A methionine at the very start of the target chain lies at the edge of a mostly helical binding site, where side chains from a nanobody gather around it. The target is a GYD domain-containing protein from Pseudomonadota. All structures and changes in binding described here are predictions of a computational model, not experimental observations.

The target sequence is: MALETYLVQVAFTAEAMAGLVKHPENRLSSMIPIVEKMGGKFIGSWISFGEYDSIAVIEMPDHVHIKAFSMAAMAGGGLRHFHITPMISFEKGVEAMKLAGSLAYQAPQED

The starting nanobody, of 125 residues, is: EVQLVESGGGVVQPGGSLRLSCAASGFTIGDYYMYWYRQAAGIERELIAYIGPDGSTNYVDSVKGRFTISRDNSENTMYLQMNSLRAEDTGLYYCARFVLVGNPEEGRIDFEQHWGQGTLVTVSS

In silico complex, binder last:
């Protein structure tokens, strides 16, 4: 199945984080099966520092599948932000570089 | 009540063809993403294909070009046309509908899953 790759960054509400501090759990354990049943692949996840509390790299069949996942996650509560960054492989990046280089461009003439 | 019933499985020689049906009741099949899964002995179910409400389709690489998913909304039925069958295609085939729901009390996603009973496909020489 052709899959698209997404960087996912989430931030918890203060209430959700307080609950996790009192009763620590790995919420990831409930997300892996969901991603896989949607036809995706869970690549990895990490607790992160700064604006977001965790990040994950997920493959999904298309934008609708990742968006539905994000909508359900937000509707579940406990999140104040769910940020999705679509990504391409370096090989596809090279294709983009070659396309950019093939566009006709002539720099202004100067010494 | 949501129900899914698979049919059309059977025994076929390698290179042969089969057409599976997934008859739905209790919901309008054209309003949902509908999925085909298969399960070989001793292996977890794997997704093989899906069709969206707009008719868009997707396939895993191992079946792409050999399998075709389609839908007849007037019969409320999804189909899987399987051509050029191989021994590794042997397994129990399921159709499915999934609904993702938020769970506010636990702050997570829950998964509502409706499966059919499966139809057995055996590819043997």
């Amino acid at each position: 199945m052709a899959l698209e790759t997404y960087l996912v960054q989430v931030a918890f509400t203060a209430e959700a984080m307080a609950g996790l501090v009192k009763h620590p759990e790995n919420r990831l354990s409930s997300m892996i099966p969901i991603v896989e049943k949607m036809g995706g692949k869970f690549i990895g996840s990490w607790i992160s520092f700064g604006e977001y509390d965790s990040i994950a790299v997920i493959e999904m069949p298309d934008h609708v599948h990742i968006k539905a996942f994000s909508m359900a996650a937000m509707a579940g509560g406990g999140l104040r932000h769910f940020h999705i960054t679509p990504m391409i492989s370096f090989e596809k990046g090279v294709e983009a570089m070659k396309l950019a280089g093939s566009l006709a461009y002539q720099a202004p003439q100067e010494d | 009540e949501v129900q899914l019933v698979e049919s059309g499985g059977g025994v076929v020689q390698p290179g042969g063809s089969l057409r599976l049906s997934c008859a739905a009741s209790g919901f309008t099949i054209g309003d949902y993403y509908m999925y085909w899964y298969r399960q070989a002995a001793g292996i977890e179910r794997e997704l093989i294909a899906y069709i969206g409400p707009d008719g868009s389709t997707n396939y895993v690489d191992s079946v792409k070009g050999r399998f075709t998913i389609s839908r007849d909304n007037s019969e409320n039925t999804m189909y899987l046309q399987m051509n050029s069958l191989r021994a590794e295609d042997t397994g129990l085939y399921y159709c499915a509908r999934f609904v993702l729901v938020g769970n506010p009390e636990e702050g997570r996603i829950d998964f509502e899953q409706h499966w059919g009973q499966g139809t057995l496909v055996t590819v043997s020489s």

Residues are numbered sequentially along each chain, not by an antibody scheme. The binder's Leu47, Tyr50, Asn58 and Val60 surround that methionine, Met1. CDR1 meets the target's Val64 and His65, while CDR3 covers helical residues from Arg27 to Met38, along with Ala72 and Ala73. Each design is compared with its parent, the best design up to that point.

The first design changes arginine 108 to tyrosine and isoleucine 109 to leucine, both in CDR3. Arg108 grazes the target's Gly76 and Gly77, whereas Ile109 rests against Met31, Ile34, Ala72 and Ala73. The calculation strongly disfavors the pair. No reliable pose emerges, and the loss cannot be assigned to either replacement.

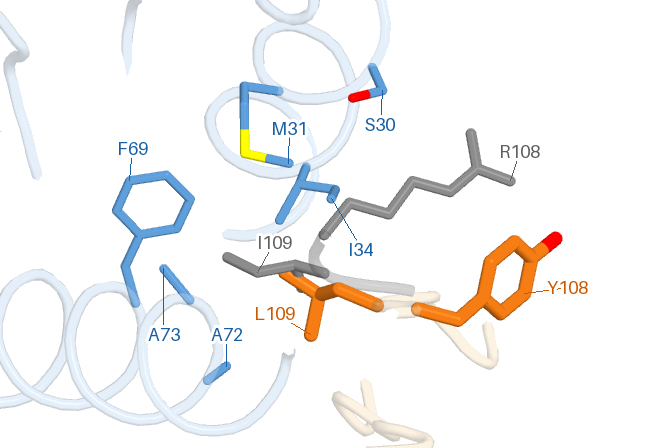
Isoleucine 109 to leucine and arginine 108 to tyrosine, with old side chains gray, new ones orange, and target residues including Met31, Ile34 and Ala72 blue. Only one of the repeated predictions is pictured each time, with dashes for its possible hydrogen bonds; the text follows the consensus of the predictions, so the two can differ.

The second design changes glycine 107 to tyrosine, at a CDR3 position whose backbone hydrogen-bonds to the target's Arg27. The modelled interaction gets stronger. Tyr107 keeps that bond and lies against the target's Ala16, Arg27, Gly77 and Gly78, probably covering surface that glycine cannot reach. This design becomes the parent.

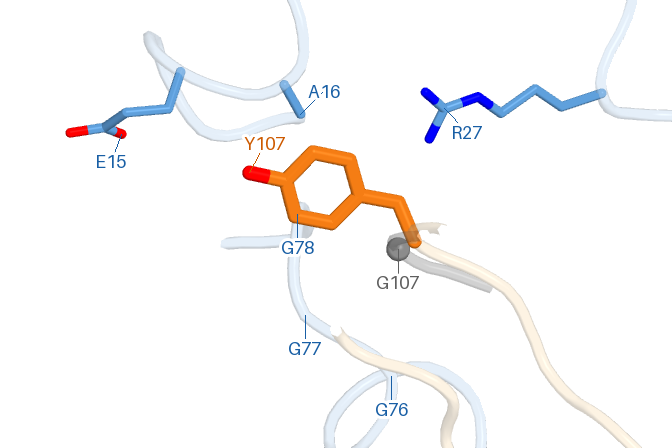
Glycine 107 to tyrosine, with the target's Ala16, Arg27, Gly77 and Gly78.

Next, tyrosine 50 to isoleucine in CDR2 accompanies arginine 108 to glycine. Tyr50 contacts the target's Met1, Pro61 and His65, and Arg108 skims Ser30, Met31 and Gly76. Together the replacements are expected to help, and both are carried forward. Ile50 retains Met1 and Pro61, while Gly108 lightly touches the target's Arg27, Ala72 and Gly76. A compact aliphatic group may suit the methionine and proline, or glycine may relax the loop; the two effects are not separated.

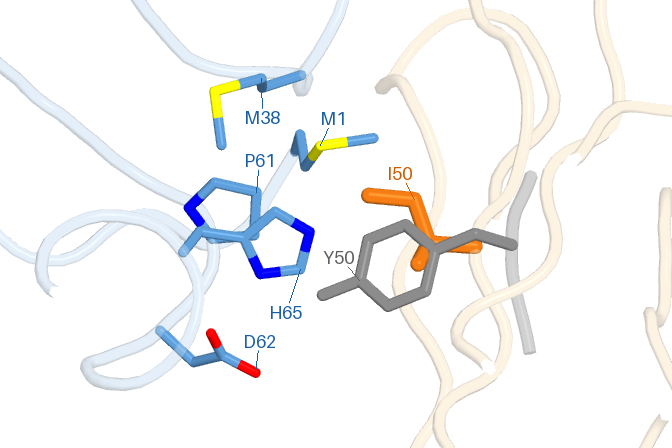
Tyrosine 50 to isoleucine, with the target's Met1, Pro61 and His65.

Isoleucine 109 to glutamate alters a residue now seated among the target's Met31, Ile34, Phe69, Ala72 and Ala73. This design is expected to be a much weaker binder. Glu109 finds no lasting contact, the pose shifts, and the binder's Leu100 leaves the target's Met38, Phe69 and Ala72. The likely cause is the cost of burying a charge on a nonpolar patch.

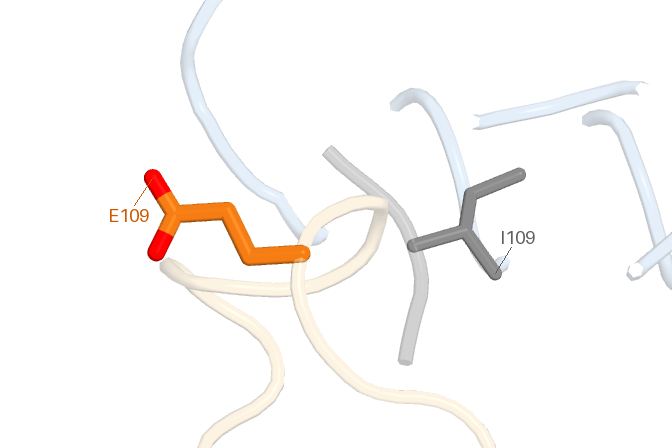
Isoleucine 109 to glutamate, with the parent superimposed on the variant's pose.

Asparagine 103 to serine shortens a CDR3 residue that only brushes the target's Gly76. The modelled interaction is essentially unchanged, so the parent is kept. Ser103 makes the same marginal contact, and new packing elsewhere, of the binder's Phe98 and Leu100 against the target's Lys37 and Ala68 respectively, brings no evident benefit.

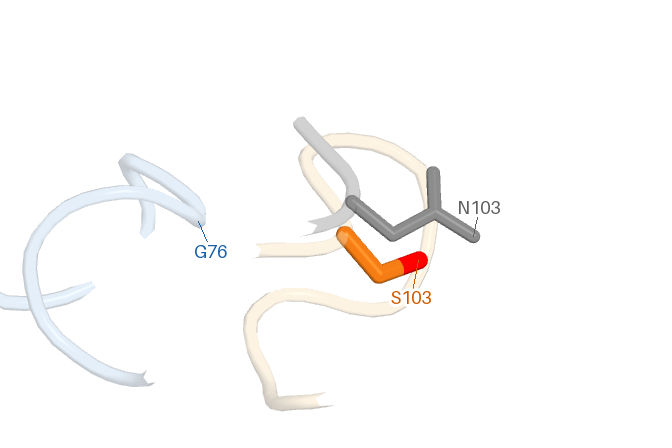
Asparagine 103 to serine, beside the target's Gly76.

Another design combines tyrosine 35 to threonine in CDR1 with glycine 102 to isoleucine in CDR3. Tyr35 hydrogen-bonds to the target's His65, and Gly102 lies just within reach of Ala72, Ala75 and Gly76. The combination is expected to hurt severely. The binder cannot be placed with confidence; loss of the hydrogen bond and crowding at position 102 are both plausible causes.

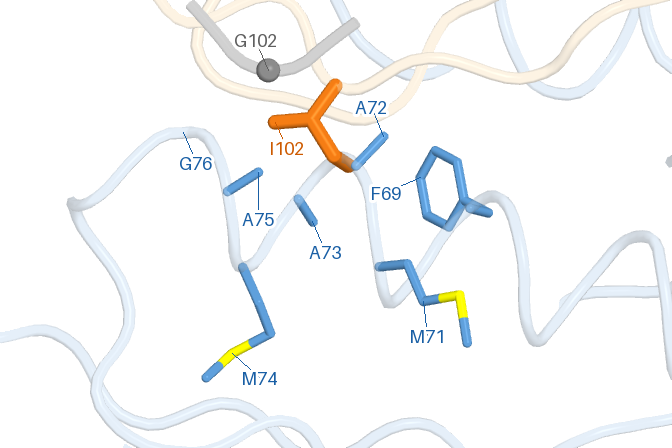
Glycine 102 to isoleucine, overlaid on the parent's pose near the target's Ala72, Ala75 and Gly76.

Isoleucine 109 to lysine puts a positive charge where the parent contacts the target's Met31, Ile34, Phe69, Ala72 and Ala73. The modelled interaction gets far weaker. Lys109 holds no steady contact, and the binder's Leu100, Glu106 and Tyr107 lose their respective contacts with the target's Phe69, Arg27 and Ala16. The patch appears to reject charge of either sign.

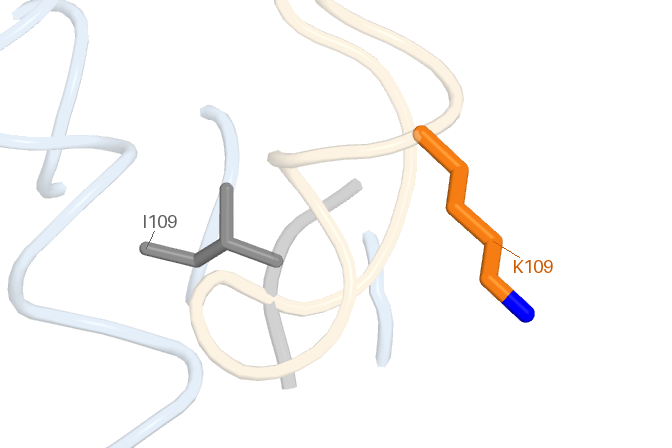
Isoleucine 109 to lysine, with the parent superimposed on the variant's pose.

Isoleucine 109 to arginine presents a guanidinium group to the same nonpolar residues. The design is heavily disfavored by the calculation. In a shifted pose, Arg109 merely grazes the target's Ala75, and the binder's Leu100 parts from Met38, Phe69 and Ala72. Arginine's aliphatic stem presumably cannot offset its charged tip.

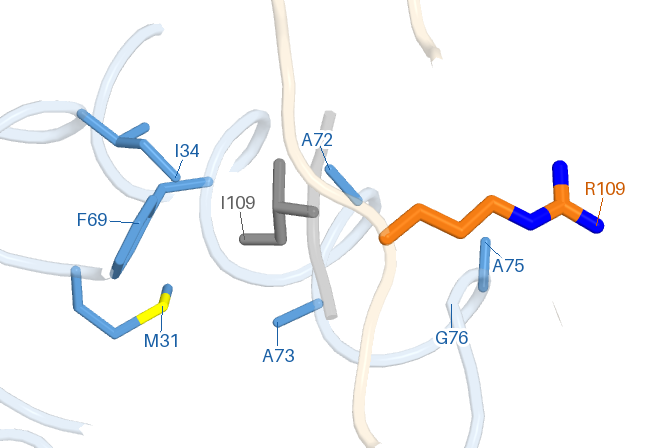
Isoleucine 109 to arginine, with the target's Met31, Ile34, Phe69 and Ala75.

In CDR1, tyrosine 33 to asparagine replaces a residue that hydrogen-bonds to the target's Asp62 and leans on Val64 and His65. Predicted binding stays about level, and the parent stands. Asn33 keeps only His65. The binder's Tyr35, Tyr37 and Phe98 gain packing around the target's Lys37 and Met38, while its backbone bonds to the target's Arg27 disappear, so gains and losses may cancel.

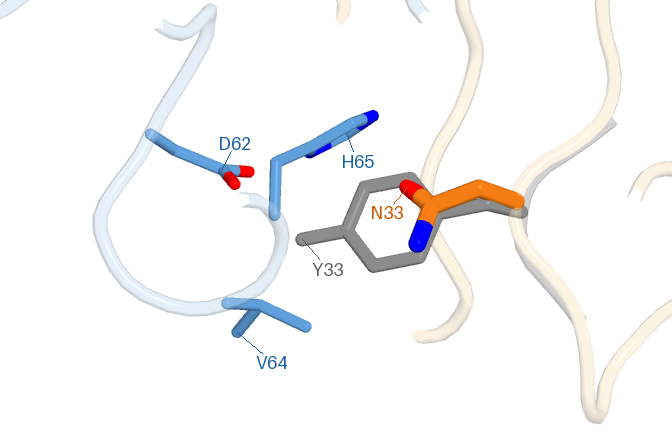
Tyrosine 33 to asparagine, with the target's Asp62, Val64 and His65.

Tyrosine 35 to tryptophan enlarges the hydrogen-bonding partner of the target's His65. A far weaker binder is expected, and no dependable pose is found. Tryptophan is bulkier and lacks the hydroxyl, which suggests that aromatic character alone does not satisfy this position.

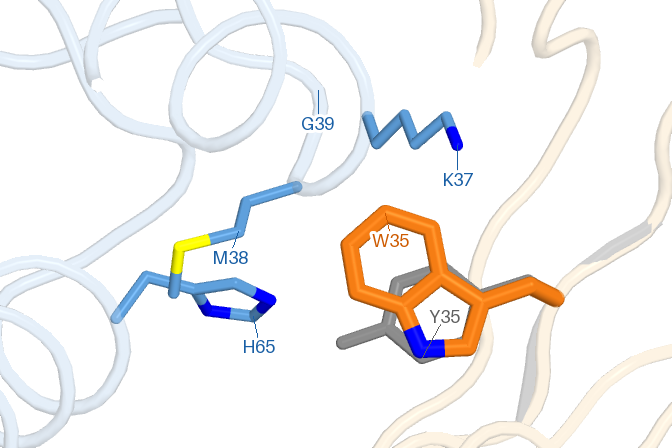
Tyrosine 35 to tryptophan, overlaid on the parent's pose near the target's Lys37, Met38 and His65.

Leucine 100 to alanine shortens a CDR3 side chain lying against the target's Met38, Phe69 and Ala72. The replacement is expected to hurt. Ala100 retains only a faint contact with Ala72, probably leaving uncovered the hydrophobic surface that leucine spans.

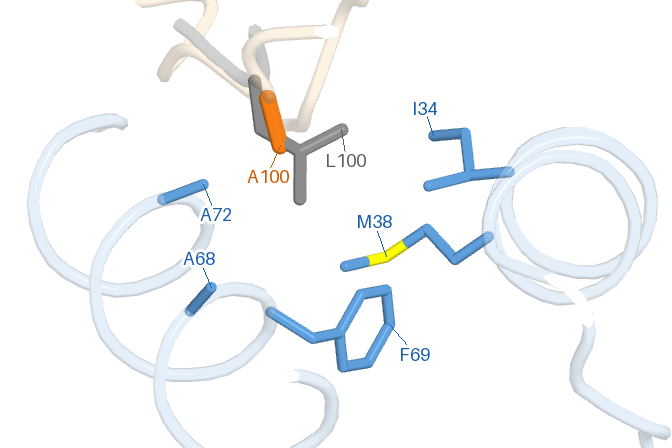
Leucine 100 to alanine, with the target's Met38, Phe69 and Ala72.

Tyrosine 33 to aspartate returns to the residue facing the target's Asp62, Val64 and His65. The calculation disfavors it by a wide margin and gives no trustworthy pose. Because the similarly sized asparagine is tolerated, repulsion from Asp62 is a likelier explanation than loss of the ring.

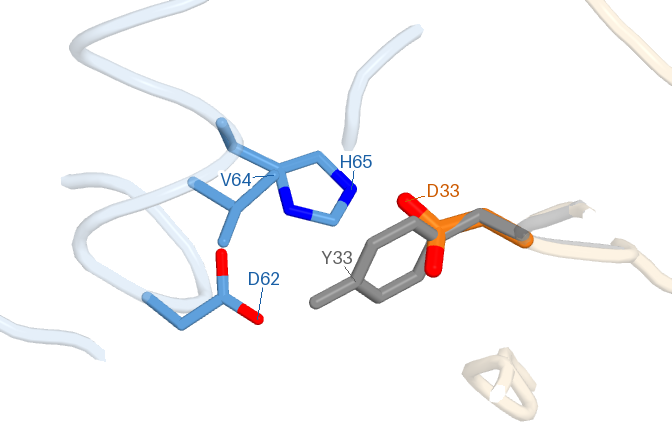
Tyrosine 33 to aspartate, overlaid on the parent's pose near the target's Asp62, Val64 and His65.

The following design joins tyrosine 35 to aspartate with isoleucine 109 to tyrosine, changing both the partner of the target's His65 and the occupant of its patch around Met31 and Phe69. The modelled interaction weakens greatly, leaving the pose uncertain. Aspartate may be too short and tyrosine too large, although neither is tested alone.

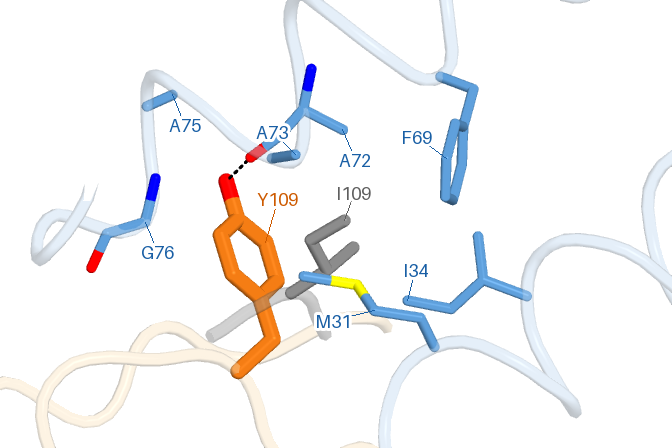
Isoleucine 109 to tyrosine, with the target's Met31, Ile34, Phe69 and Ala72.

In CDR2, isoleucine 50 to serine is paired with asparagine 58 to leucine. Both original residues touch the target's Met1; Ile50 also meets Pro61, and Asn58 hydrogen-bonds to the backbone of Ala2. This design is expected to bind much more weakly. No convincing pose results, perhaps because serine offers little nonpolar surface and a leucine side chain cannot form the hydrogen bond.

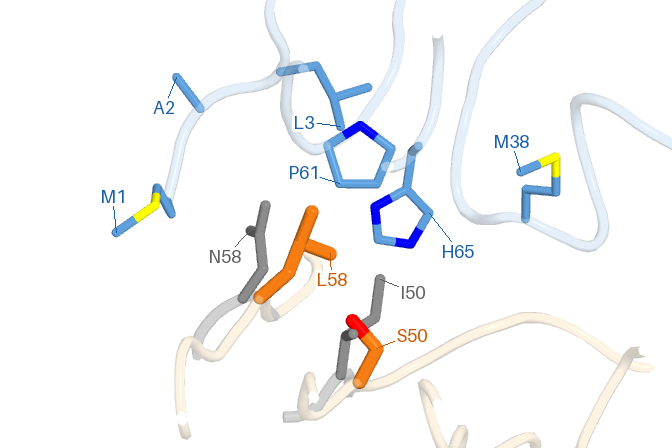
Isoleucine 50 to serine and asparagine 58 to leucine, with the target's Met1, Ala2 and Pro61.

Phenylalanine 111 to leucine exchanges a CDR3 ring that rests on the target's Ile34 and Lys37. The design is favored by the calculation and becomes the parent. Leu111 keeps both contacts and adds the target's Met38, suggesting that the branched side chain fits this helix more closely. The binder's Tyr33, Tyr35 and Phe98 gain packing against the target's Asp62, Met38 and Lys37 respectively, although Leu100 loses Ala72.

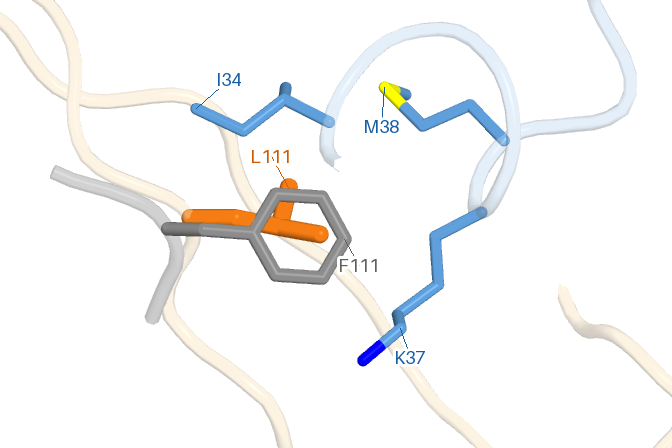
Phenylalanine 111 to leucine, with the target's Ile34, Lys37 and Met38.

Aspartate 54 to phenylalanine comes together with glutamine 113 to aspartate. Asp54, in CDR2, has no persistent target contact, while Gln113, in CDR3, lies along the target's Lys37 and hydrogen-bonds to it. The modelled interaction gets weaker. Phe54 remains unengaged, Asp113 forms a salt bridge with Lys37, and the binder's Tyr33 loses its packing against Asp62. The salt bridge may not repay the lost packing, but an indirect effect of Phe54 cannot be excluded.

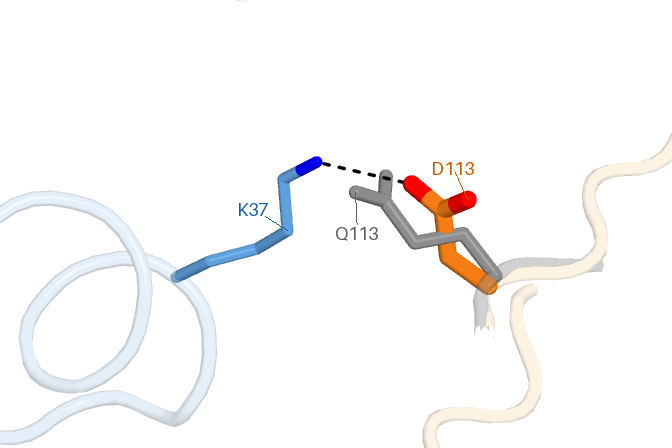
Glutamine 113 to aspartate, beside the target's Lys37.

A further design changes asparagine 58 to glycine and leucine 111 to phenylalanine. Asn58 engages the target's Met1 and Ala2, and Leu111 its Ile34, Lys37 and Met38. The pair is expected to hurt greatly. Gly58 scarcely reaches Met1 and Phe111 misses Met38, though the binder's Tyr59 gains a backbone hydrogen bond to Met1. Restoring phenylalanine undoes an earlier gain, and removing the asparagine probably adds to the loss.

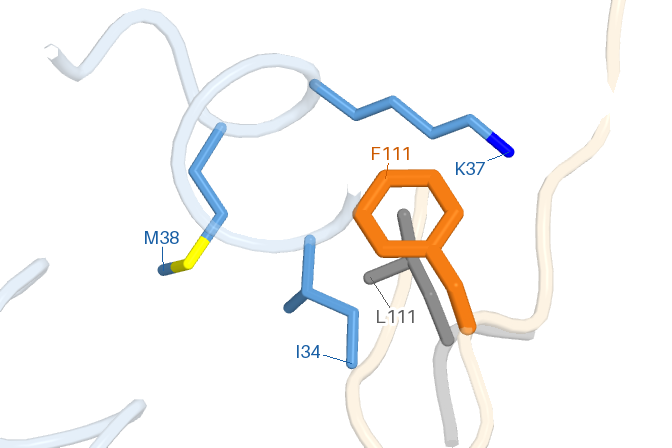
Leucine 111 to phenylalanine, with the target's Ile34, Lys37 and Met38.

Tyrosine 59 to phenylalanine removes the hydroxyl from a CDR2 residue in glancing contact with the target's Met1 and Ala2. The calculation shows no clear preference, and the parent is retained. Phe59 still brushes Met1, so the hydroxyl seems to contribute little.

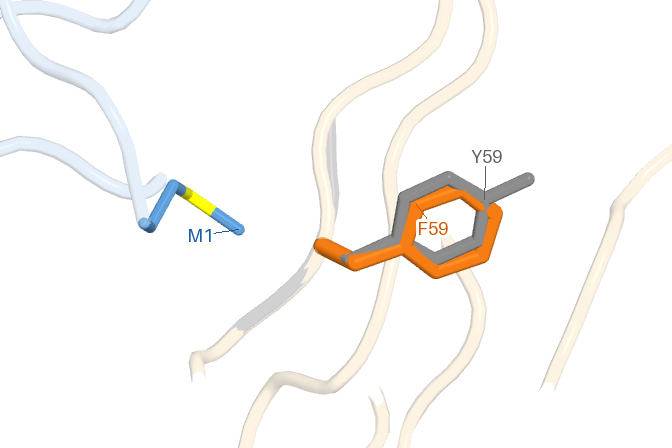
Tyrosine 59 to phenylalanine, beside the target's Met1.

Tyrosine 33 to isoleucine is combined with glutamate 106 to glycine. Tyr33 contacts the target's Asp62, Val64 and His65, and the backbone of Glu106, in CDR3, bonds to Arg27. A weaker binder is expected. Ile33 keeps only His65, Gly106 hardly touches Arg27, and the binder's Leu111 loses Met38. Similar losses at positions 33 and 106 are tolerated in the Asn33 design, so those contacts alone do not explain the result.

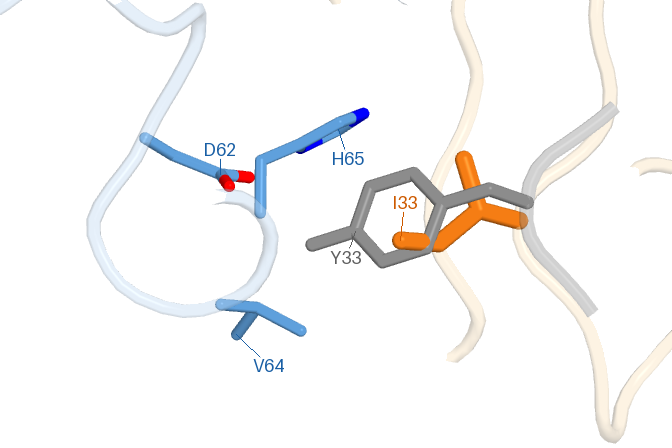
Tyrosine 33 to isoleucine, with the target's Asp62, Val64 and His65.

The best design overall carries tyrosine 50 to isoleucine, glycine 107 to tyrosine, arginine 108 to glycine and phenylalanine 111 to leucine. Its interface is modelled with confidence, and it is expected to be a far stronger binder than the starting nanobody.

Its sequence is: EVQLVESGGGVVQPGGSLRLSCAASGFTIGDYYMYWYRQAAGIERELIAIIGPDGSTNYVDSVKGRFTISRDNSENTMYLQMNSLRAEDTGLYYCARFVLVGNPEEYGIDLEQHWGQGTLVTVSS

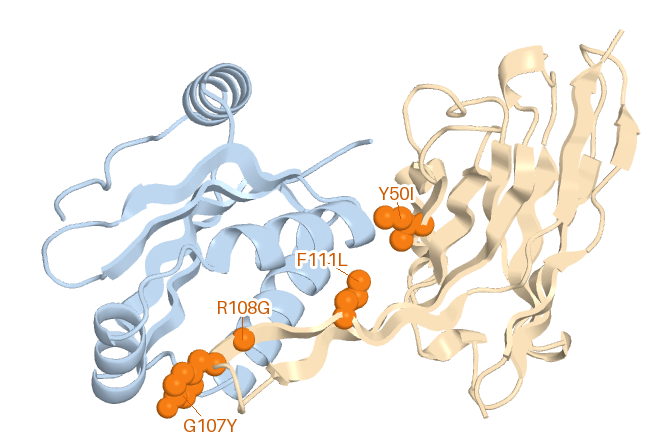
The whole final complex, with the target pale blue, the binder pale orange, and side chains that differ from the start as orange spheres.

The predictions favor a binder that covers the target's nonpolar helical surface with medium-sized aliphatic side chains: Ile109 on the patch around Met31 and Phe69, Leu100 across Met38 and Phe69, and Leu111 along Ile34, Lys37 and Met38. They also favor the binder's Tyr107 against the target's Ala16, Gly77 and Gly78, and its Tyr35 as a hydrogen-bonding partner for His65. Around the target's Met1, nonpolar Ile50 and polar Asn58 are preferred, although that evidence, like the case for the binder's Gly108, comes from paired replacements.

Binder positions 59 and 103 accept conservative changes, and position 33 accepts a neutral amide. The calculations argue against charge at 109, aspartate at 33, tryptophan at 35 and shortening to alanine at 100. On the whole they favor closely fitted hydrophobic packing, bordered by uncharged side chains that form hydrogen bonds.